# Residue replacements in a nanobody against hydantoin utilization protein C

The target was hydantoin utilization protein C from Actinomycetes, possibly a single domain of it.

Target sequence: MCLGIPGQVVRMLEGYGGQLALVDVAGEHRKVNIGMLPEETFARGDWVIIHMGFVVEKTDKAGAAAAMSGLKLMGTGIGIEDPP

Starting nanobody, numbered sequentially along the chain: EVQLVESGGGVVQPGGSLRLSCAASGFTFSSYHMYWYRQAAGIERELIASILTDGSELYVKSVKGRFTISRDNSENTMYLQMNSLRAEDTGLYYCAKNKGPPEDIFGASGPYEIYWGQGTLVTVSS

Computed backbone of the complex, before any changes:
């Protein structure tokens, strides 16, 4: 799994096949594609891991905190853990 | 002008294989995630696979392990290798890309921001 960006679902958006959600990412609301996980359900408050604009994993608060810690290491290390 | 032209569709028996191609032009191909969607009769288009600018391949569960997405940035072409085809895979297959600027690591994409090709028909029938 590539290092992902944690976010928290704000609400579902009407879009193509219901494939967009509004997600709080680092204090900003972003539209994120949830279409890769069509069998998952998403609701306000759910924690997610985002890669390049896609939700790749549904997680919990602990998983989101772990992802945030990884981003801080990558940010201070300038791309050390980025996938190729 | 952005153009996305799908090809490679046809009729195949269950268990068979097909390879779809998407020839792209009119934009910096390597800067965009590329997508495959499909549409069965009577339902909305569904995202089934994505190939991201970092080379990451994402698949929905129903095709993972059977389909492989790939891209050739030197030829501006995306591919979908479809193996172990099932009747439920029947439908129109569309190549797609984000209409706006390239997505960032926080980025968004959605149907109202998507350029679509015309589609190529895949029929899985005995």
């Amino acid at each position: 799994m590539c290092l992902g960006i944690p976010g928290q679902v704000v609400r579902m958006l009407e879009g193509y096949g219901g494939q967009l959600a509004l997600v709080d990412v680092a204090g900003e609301h972003r539209k994120v594609n949830i279409g890769m996980l069509p069998e998952e359900t998403f609701a306000r408050g759910d924690w997610v891991i985002i890669h390049m604009g896609f939700v790749v994993e549904k997680t919990d608060k602990a998983g989101a905190a772990a992802a945030m810690s990884g981003l801080k290491l990558m940010g201070t290390g300038i791309g050390i853990e980025d996938p190729p | 002008e952005v153009q996305l032209v799908e090809s490679g569709g046809g009729v195949v028996q269950p268990g068979g294989s097909l390879r779809l191609s998407c020839a792209a032009s009119g934009f910096t191909f390597s800067s965009y995630h590329m997508y495959w969607y499909r549409q069965a009769a009577g339902i909305e288009r569904e995202l089934i696979a994505s190939i991201l600018t970092d080379g990451s391949e994402l698949y929905v569960k129903s095709v993972k392990g059977r389909f492989t997405i790939s891209r050739d940035n030197s030829e501006n072409t995306m591919y979908l290798q479809m193996n172990s085809l099932r009747a439920e895979d029947t439908g129109l297959y569309y190549c797609a890309k984000n209409k706006g600027p390239p997505e960032d690591i926080f980025g968004a994409s959605g149907p109202y921001e998507i350029y679509w090709g015309q589609g190529t028909l895949v029929t899985v029938s005995s």

All structures and binding changes here were computed predictions, not measurements.

## Trial 1: L52M and D54Q

Making L52M and D54Q in the binder's CDR2 loop gave a large predicted loss. Binder Leu52 had rested against target Met52 and Phe54, while binder Asp54 had hydrogen-bonded to target His51. The variant could not be placed reliably on the target. Longer, more flexible side chains may have fitted this patch poorly, but their separate effects were unknown.

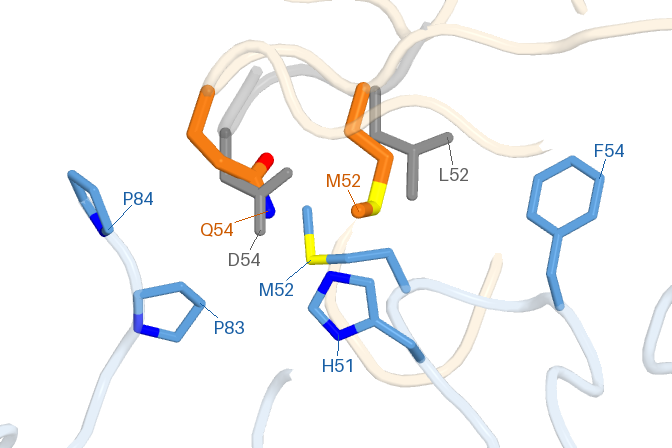
L52M and D54Q laid onto the earlier pose near target His51, Met52 and Phe54, with old side chains gray, new ones orange and target residues blue. Only one of the repeated predictions is pictured each time, with dashes for its possible hydrogen bonds; the text follows the consensus of the predictions, so the two can differ.

## Trial 2: G100Q, I105W and G107S

With G100Q, I105W and G107S in CDR3, computed binding went up sharply, and this variant became the current lead. Binder Ile105 had touched target Ile5 and Met52. The larger Trp105 lay against target Gly53 and Phe54 instead, and binder Phe106 moved from target Ile5 and Val25 to Val32 and Gly53.

The backbones of binder residues 105 to 107 now hydrogen-bonded to target Lys31, a strand residue, while binder Ala108 lost its backbone-to-backbone bond there. Binder position 100 made no lasting contact before or after. The loop's new fit along the strand plausibly explained the gain, although no single replacement could be credited.

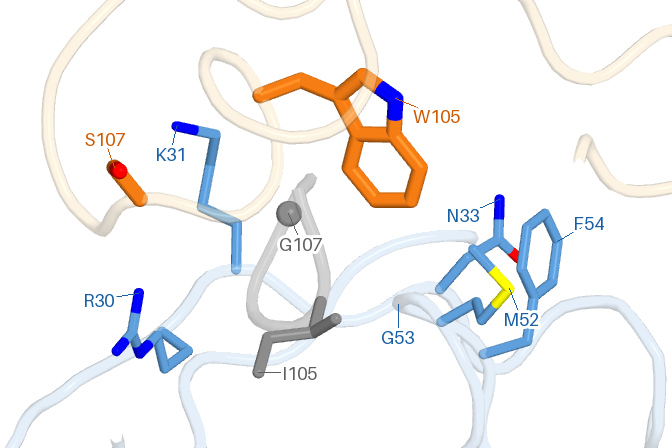
I105W and G107S near target Lys31, Gly53 and Phe54, with the old binder laid onto the new pose.

## Trial 3: S50Q

The CDR2 replacement S50Q scored far below the current lead. Binder Ser50 had sat against target Phe54, and with glutamine no dependable binding arrangement emerged. The space beside that ring probably had little room for a longer polar side chain.

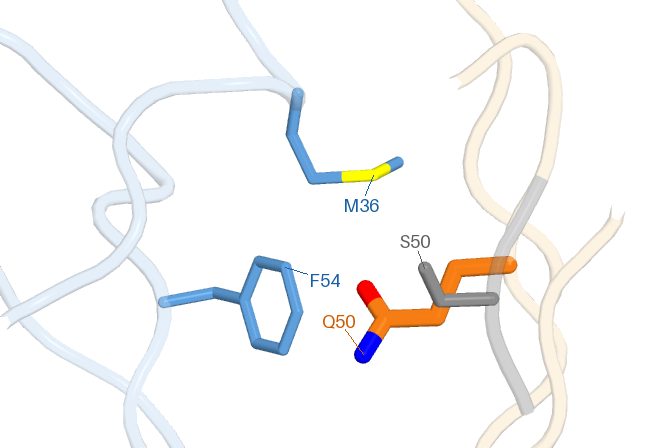
S50Q beside target Met36 and Phe54.

## Trial 4: L52I and S56I

Together, L52I and S56I in CDR2 were predicted to be very harmful. Binder Ile52 still reached target Met52 and Phe54, but binder Ile56 merely leaned on target His51, where serine had made a hydrogen bond. Binder Trp105 also shifted toward target Ile5 and Met52, losing its backbone bond to target Lys31. Either the missing hydroxyl or the altered branching at binder position 52 could have been responsible.

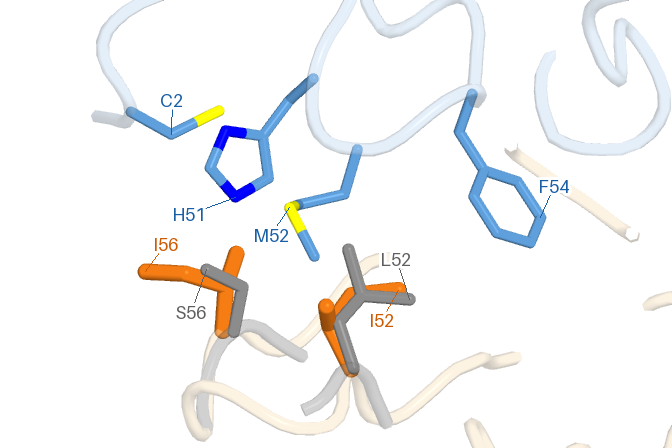
L52I and S56I near target His51, Met52 and Phe54.

## Trial 5: H33Y

Computed binding fell steeply with H33Y in CDR1. Binder His33 had hydrogen-bonded to the backbone of target Met52 while nestling against that residue and target Phe54. The variant's placement was uncertain. Tyrosine is also aromatic, but its polar group lies farther out, so it probably could not fill both roles.

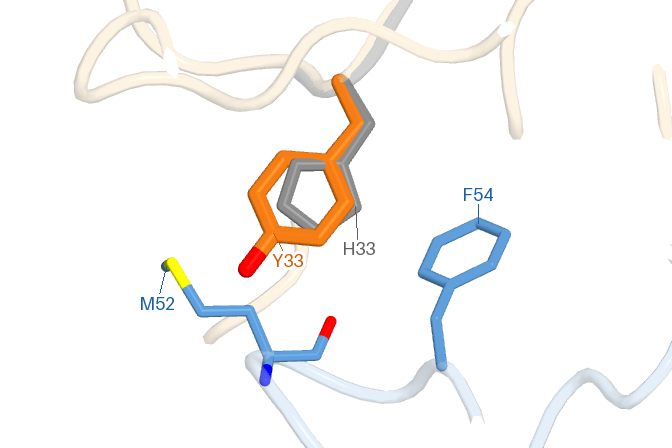
H33Y laid onto the earlier pose beside target Met52 and Phe54.

## Trial 6: S31E and D104V

Combining S31E in CDR1 with D104V in CDR3 brought a predicted gain, and both joined the current lead. Neither original residue had held a steady contact. Binder Glu31 made none either, and binder Val104 only grazed target Lys31. Elsewhere, binder Pro102 and Phe106 picked up the target's terminal Pro84, and binder Ala108 lost a remaining backbone hydrogen bond to target Lys31. These contacts did not clearly explain the gain.

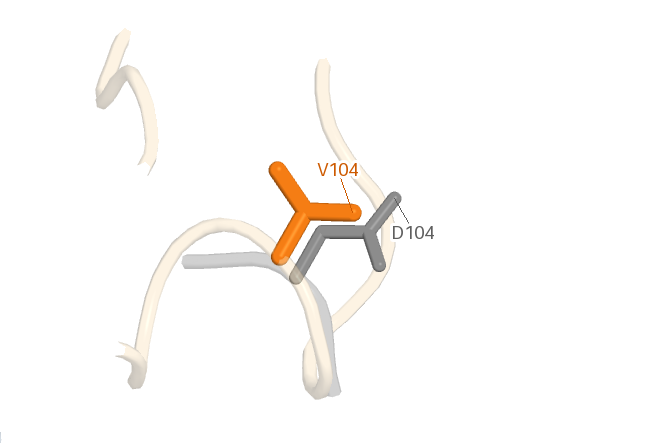
D104V, with no target residue near enough to be drawn.

## Trial 7: L58G

L58G in CDR2 caused a large predicted loss. Binder Leu58 had spanned target Met36, Phe54 and Val56, and the glycine variant had no reliable modelled position. Removing the side chain likely left this hydrophobic patch uncovered and may also have loosened the binder's backbone.

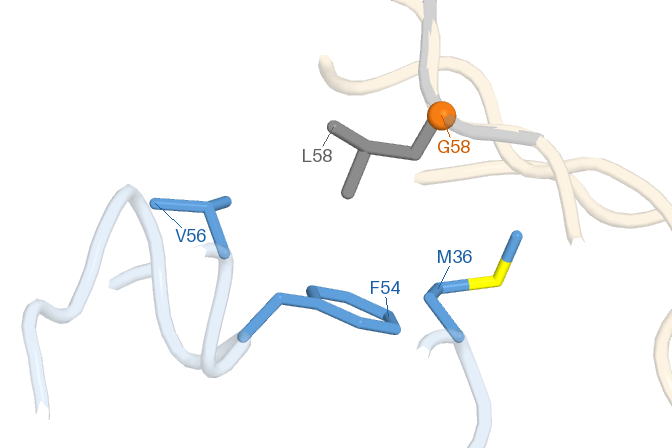
L58G laid onto the earlier pose near target Met36, Phe54 and Val56.

## Trial 8: F106Q

F106Q in CDR3 was predicted to be helpful and was carried into the current lead. Binder Phe106 had contacted target Arg30, Gly53 and Pro84. Glutamine kept the Gly53 contact and the backbone pairing with target Lys31, and added a hydrogen bond to the backbone of target Gly53. Binder Trp105 renewed its contact with target Phe54, while binder Pro102 left target Pro84. An amide can satisfy a backbone polar group as a phenyl ring cannot, which may explain the advantage in this loop.

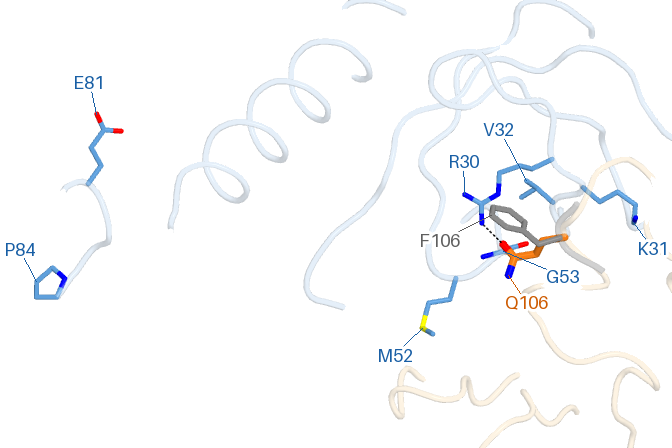
F106Q among target Arg30, Lys31, Gly53 and Pro84.

## Trial 9: Y35I, L52K and Y112L

The variant with Y35I, L52K and Y112L, one in each CDR, scored far below the current lead. Binder Tyr35 and Leu52 had both bordered target Phe54, while binder Tyr112 had covered target Tyr16 and Leu20 and hydrogen-bonded to target Asn33. No trustworthy complex was predicted. Losing the aromatic rings or putting a charge against a hydrophobic patch could each have contributed.

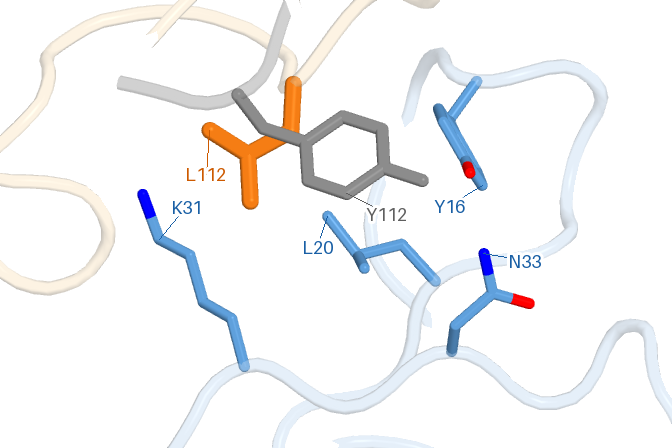
Y112L near target Tyr16, Leu20, Lys31 and Asn33.

## Trial 10: W105I and Q106F

Computed binding went down when W105I and Q106F restored two starting CDR3 residues. Both kept their backbone bonds to target Lys31. Binder Ile105 lacked tryptophan's contacts with target Gly53 and Phe54. Binder Phe106 covered those residues, but without glutamine's hydrogen bond to Gly53. The result agreed with trial 8, though it did not separate the two replacements.

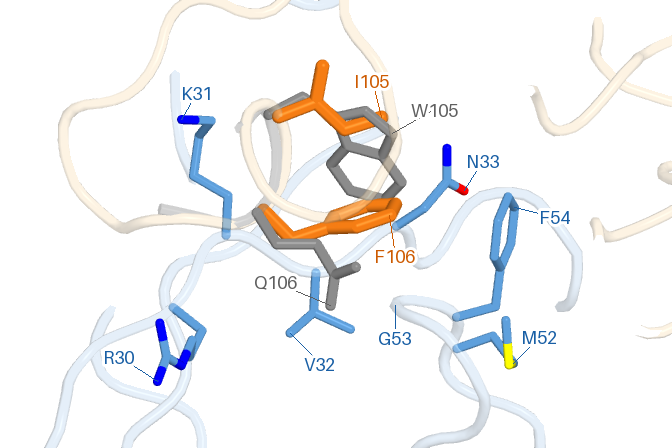
W105I and Q106F near target Lys31, Gly53 and Phe54.

## Trial 11: S50W, Q106Y and A108W

S50W in CDR2, with Q106Y and A108W in CDR3, was predicted to be strongly harmful. Binder Ser50, Gln106 and Ala108 had fitted against target Phe54, Gly53 and His29, respectively. With three bulky rings in their place, the binder found no convincing position. Crowding was a plausible cause, particularly as position 50 had already fared poorly with glutamine.

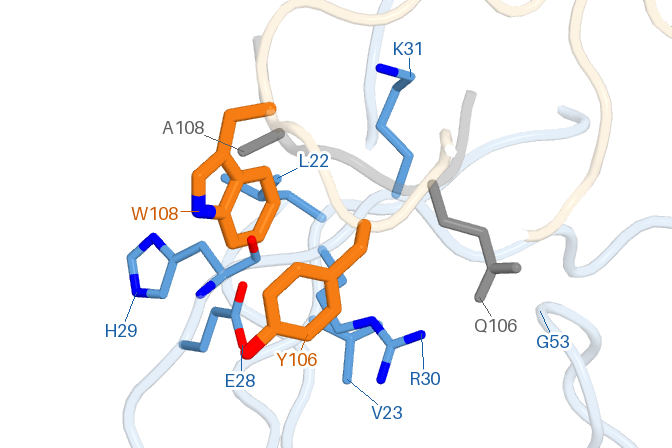
Q106Y and A108W laid onto the earlier pose near target His29, Lys31 and Gly53.

## Trial 12: Y59W

Y59W in CDR2 scored below the current lead. The binder's tyrosine and the tryptophan that replaced it both only brushed target Met36, so the contacts left this loss unexplained.

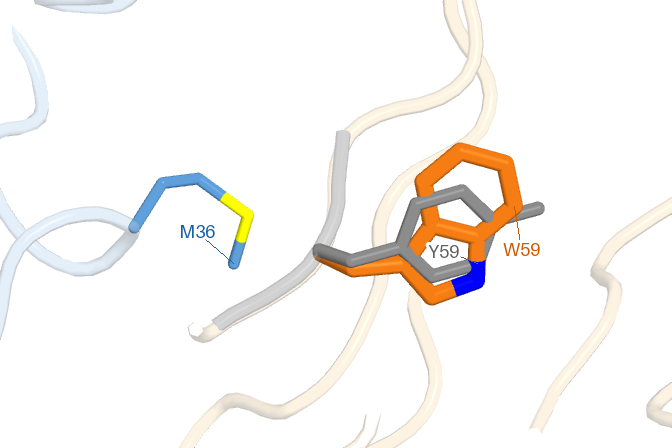
Y59W beside target Met36.

## Trial 13: W105I, Q106F and P111D

The CDR3 replacements W105I, Q106F and P111D produced a large predicted loss. Binder Phe106 kept its backbone pairing with target Lys31, but binder residues 105 and 107 lost their bonds to it. Binder Pro111 had only skimmed that lysine, and Asp111 made no stable contact. Since only P111D distinguished this variant from trial 10, it appeared to deepen the loss, perhaps because proline's rigid ring had helped shape the loop.

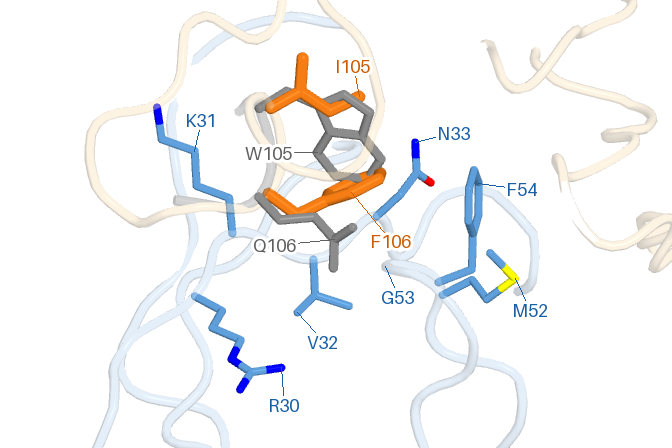
W105I and Q106F beside target Arg30, Lys31 and Gly53.

## Trial 14: D54A

D54A in CDR2 lowered computed binding. Binder Ala54 still touched target Met52 but could not make aspartate's hydrogen bond to target His51. Because the packing survived, this single replacement suggested that the polar interaction itself was useful.

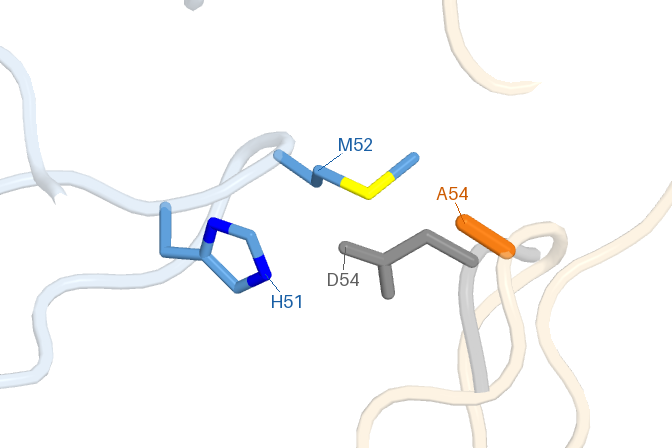
D54A beside target His51 and Met52.

## Trial 15: W105A and Q106F

Pairing W105A with Q106F in CDR3 was predicted to be harmless, scoring about level with the current lead, which was retained. Both backbone bonds to target Lys31 survived. Binder Phe106 lacked glutamine's side-chain hydrogen bond but covered target Gly53 and Phe54, as Trp105 had, and binder Tyr112 gained contact with target Lys31.

Tryptophan was therefore dispensable in this pairing, suggesting that the two neighbours could share the packing role. The contacts did not clearly show why alanine fared better than isoleucine had in trial 10.

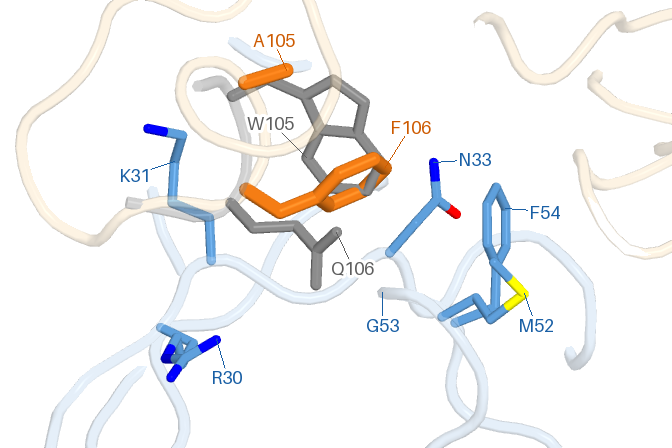
W105A and Q106F near target Lys31, Gly53 and Phe54.

## Trial 16: Y59F and Y112Q

With Y59F in CDR2 and Y112Q in CDR3, computed binding dropped sharply. Binder position 59 remained in only glancing contact with target Met36. Binder Gln112 touched target Leu20 and Lys31 but lost tyrosine's contact with target Tyr16 and its hydrogen bond to target Asn33. Binder Trp105 and Ser107 also lost their bonds to target Lys31, and the tryptophan left target Phe54. These changes pointed toward Y112Q, although trial 12 had shown that position 59 could matter too.

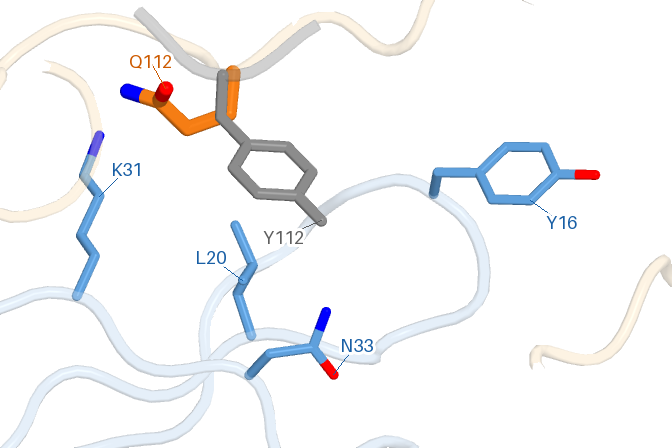
Y112Q among target Tyr16, Leu20, Lys31 and Asn33.

## Trial 17: G110V

G110V in CDR3 was predicted to be harmful. Binder Val110 preserved glycine's backbone hydrogen bond to target Lys31, but binder Ala108 left target His29 and binder Tyr112 gained contact with the lysine. Glycine permits backbone angles that valine disfavors, so the loop may have been pushed into a poorer shape.

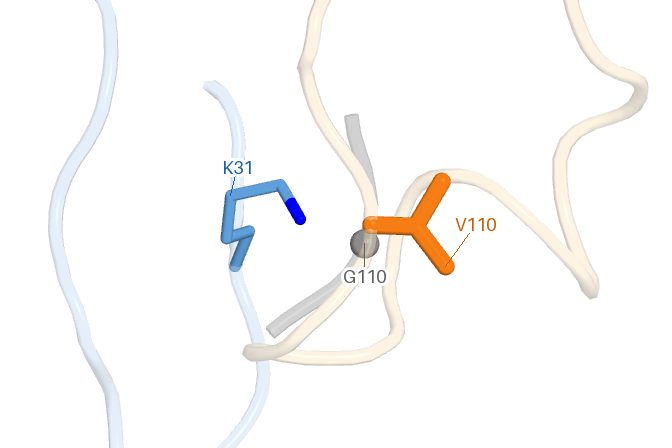
G110V beside target Lys31.

## Trial 18: W105P

W105P in CDR3 scored far below the current lead. Binder Pro105 held no steady contact, losing the backbone bond to target Lys31 and the packing against target Gly53 and Phe54. Binder Ala108 and Tyr112 formed new backbone bonds, but binder His33, Ser56 and Gln106 lost interactions with target Phe54, His51 and Gly53, respectively. As alanine had been tolerated here alongside Phe106, proline's constrained backbone, which lacks an amide hydrogen, was a likely cause.

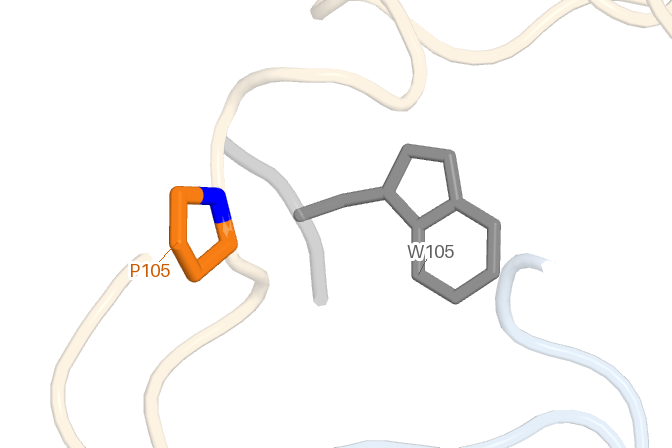
W105P with the old binder laid onto the new pose and no target residue close enough to be drawn.

## Trial 19: L52T, Q106T and S107Y

L52T in CDR2, with Q106T and S107Y in CDR3, led to a large predicted loss. Binder Leu52 had covered target Met52 and Phe54, binder Gln106 had bonded to target Lys31 and Gly53, and binder Ser107 to the same lysine. The variant could not be positioned with confidence. The threonines may have been too short or the tyrosine too bulky.

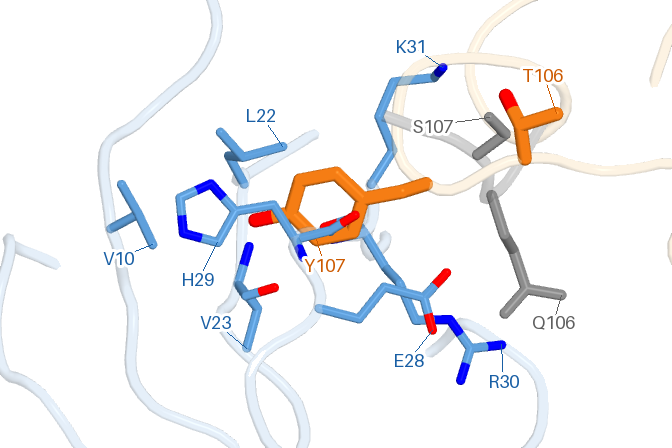
Q106T and S107Y laid onto the earlier pose near target His29, Arg30 and Lys31.

## The resulting design

The best design came from trial 8 and scored far above the start, with a confidently predicted interface. It carried S31E, G100Q, D104V, I105W, F106Q and G107S.

Final sequence: EVQLVESGGGVVQPGGSLRLSCAASGFTFSEYHMYWYRQAAGIERELIASILTDGSELYVKSVKGRFTISRDNSENTMYLQMNSLRAEDTGLYYCAKNKQPPEVWQSASGPYEIYWGQGTLVTVSS

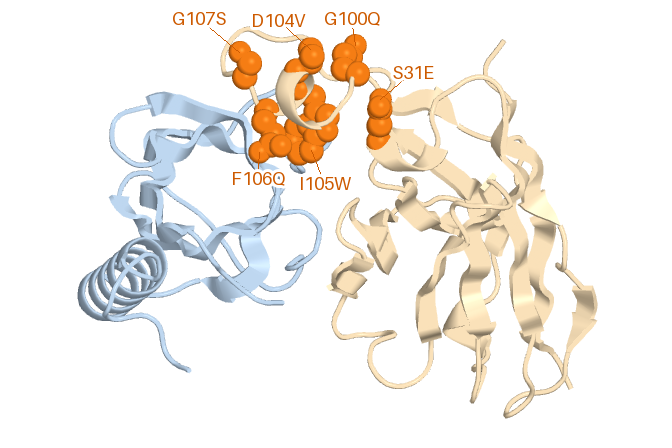
The whole final complex, with the target pale blue, the binder pale orange and side chains that differ from the start as orange spheres.

## What this target wants from a binder

The predictions favored close packing around target Met52 and Phe54, supplied by binder His33, Tyr35, a small Ser50, and leucines at 52 and 58. Binder framework residues Leu47 and Val60 extended this hydrophobic surface over target Met36, though neither was varied. Beside it, target His51 was best served by short hydrogen-bonding partners, binder Asp54 and Ser56.

In CDR3, the predictions favored a backbone able to bond to target Lys31 through positions 105 to 107 and 110. Binder Trp105 with Gln106, or Ala105 with Phe106, covered target Gly53 and Phe54. Binder Tyr112 offered a ring for target Tyr16 and Leu20 and a hydrogen bond for target Asn33.

The single replacements argued against enlarging binder His33, Ser50 or Tyr59, trimming Asp54 or Leu58, and restricting the loop with proline at 105 or valine at 110. Every variant that changed binder Leu52, Pro111 or Tyr112 also lost computed binding, although those replacements always came with others.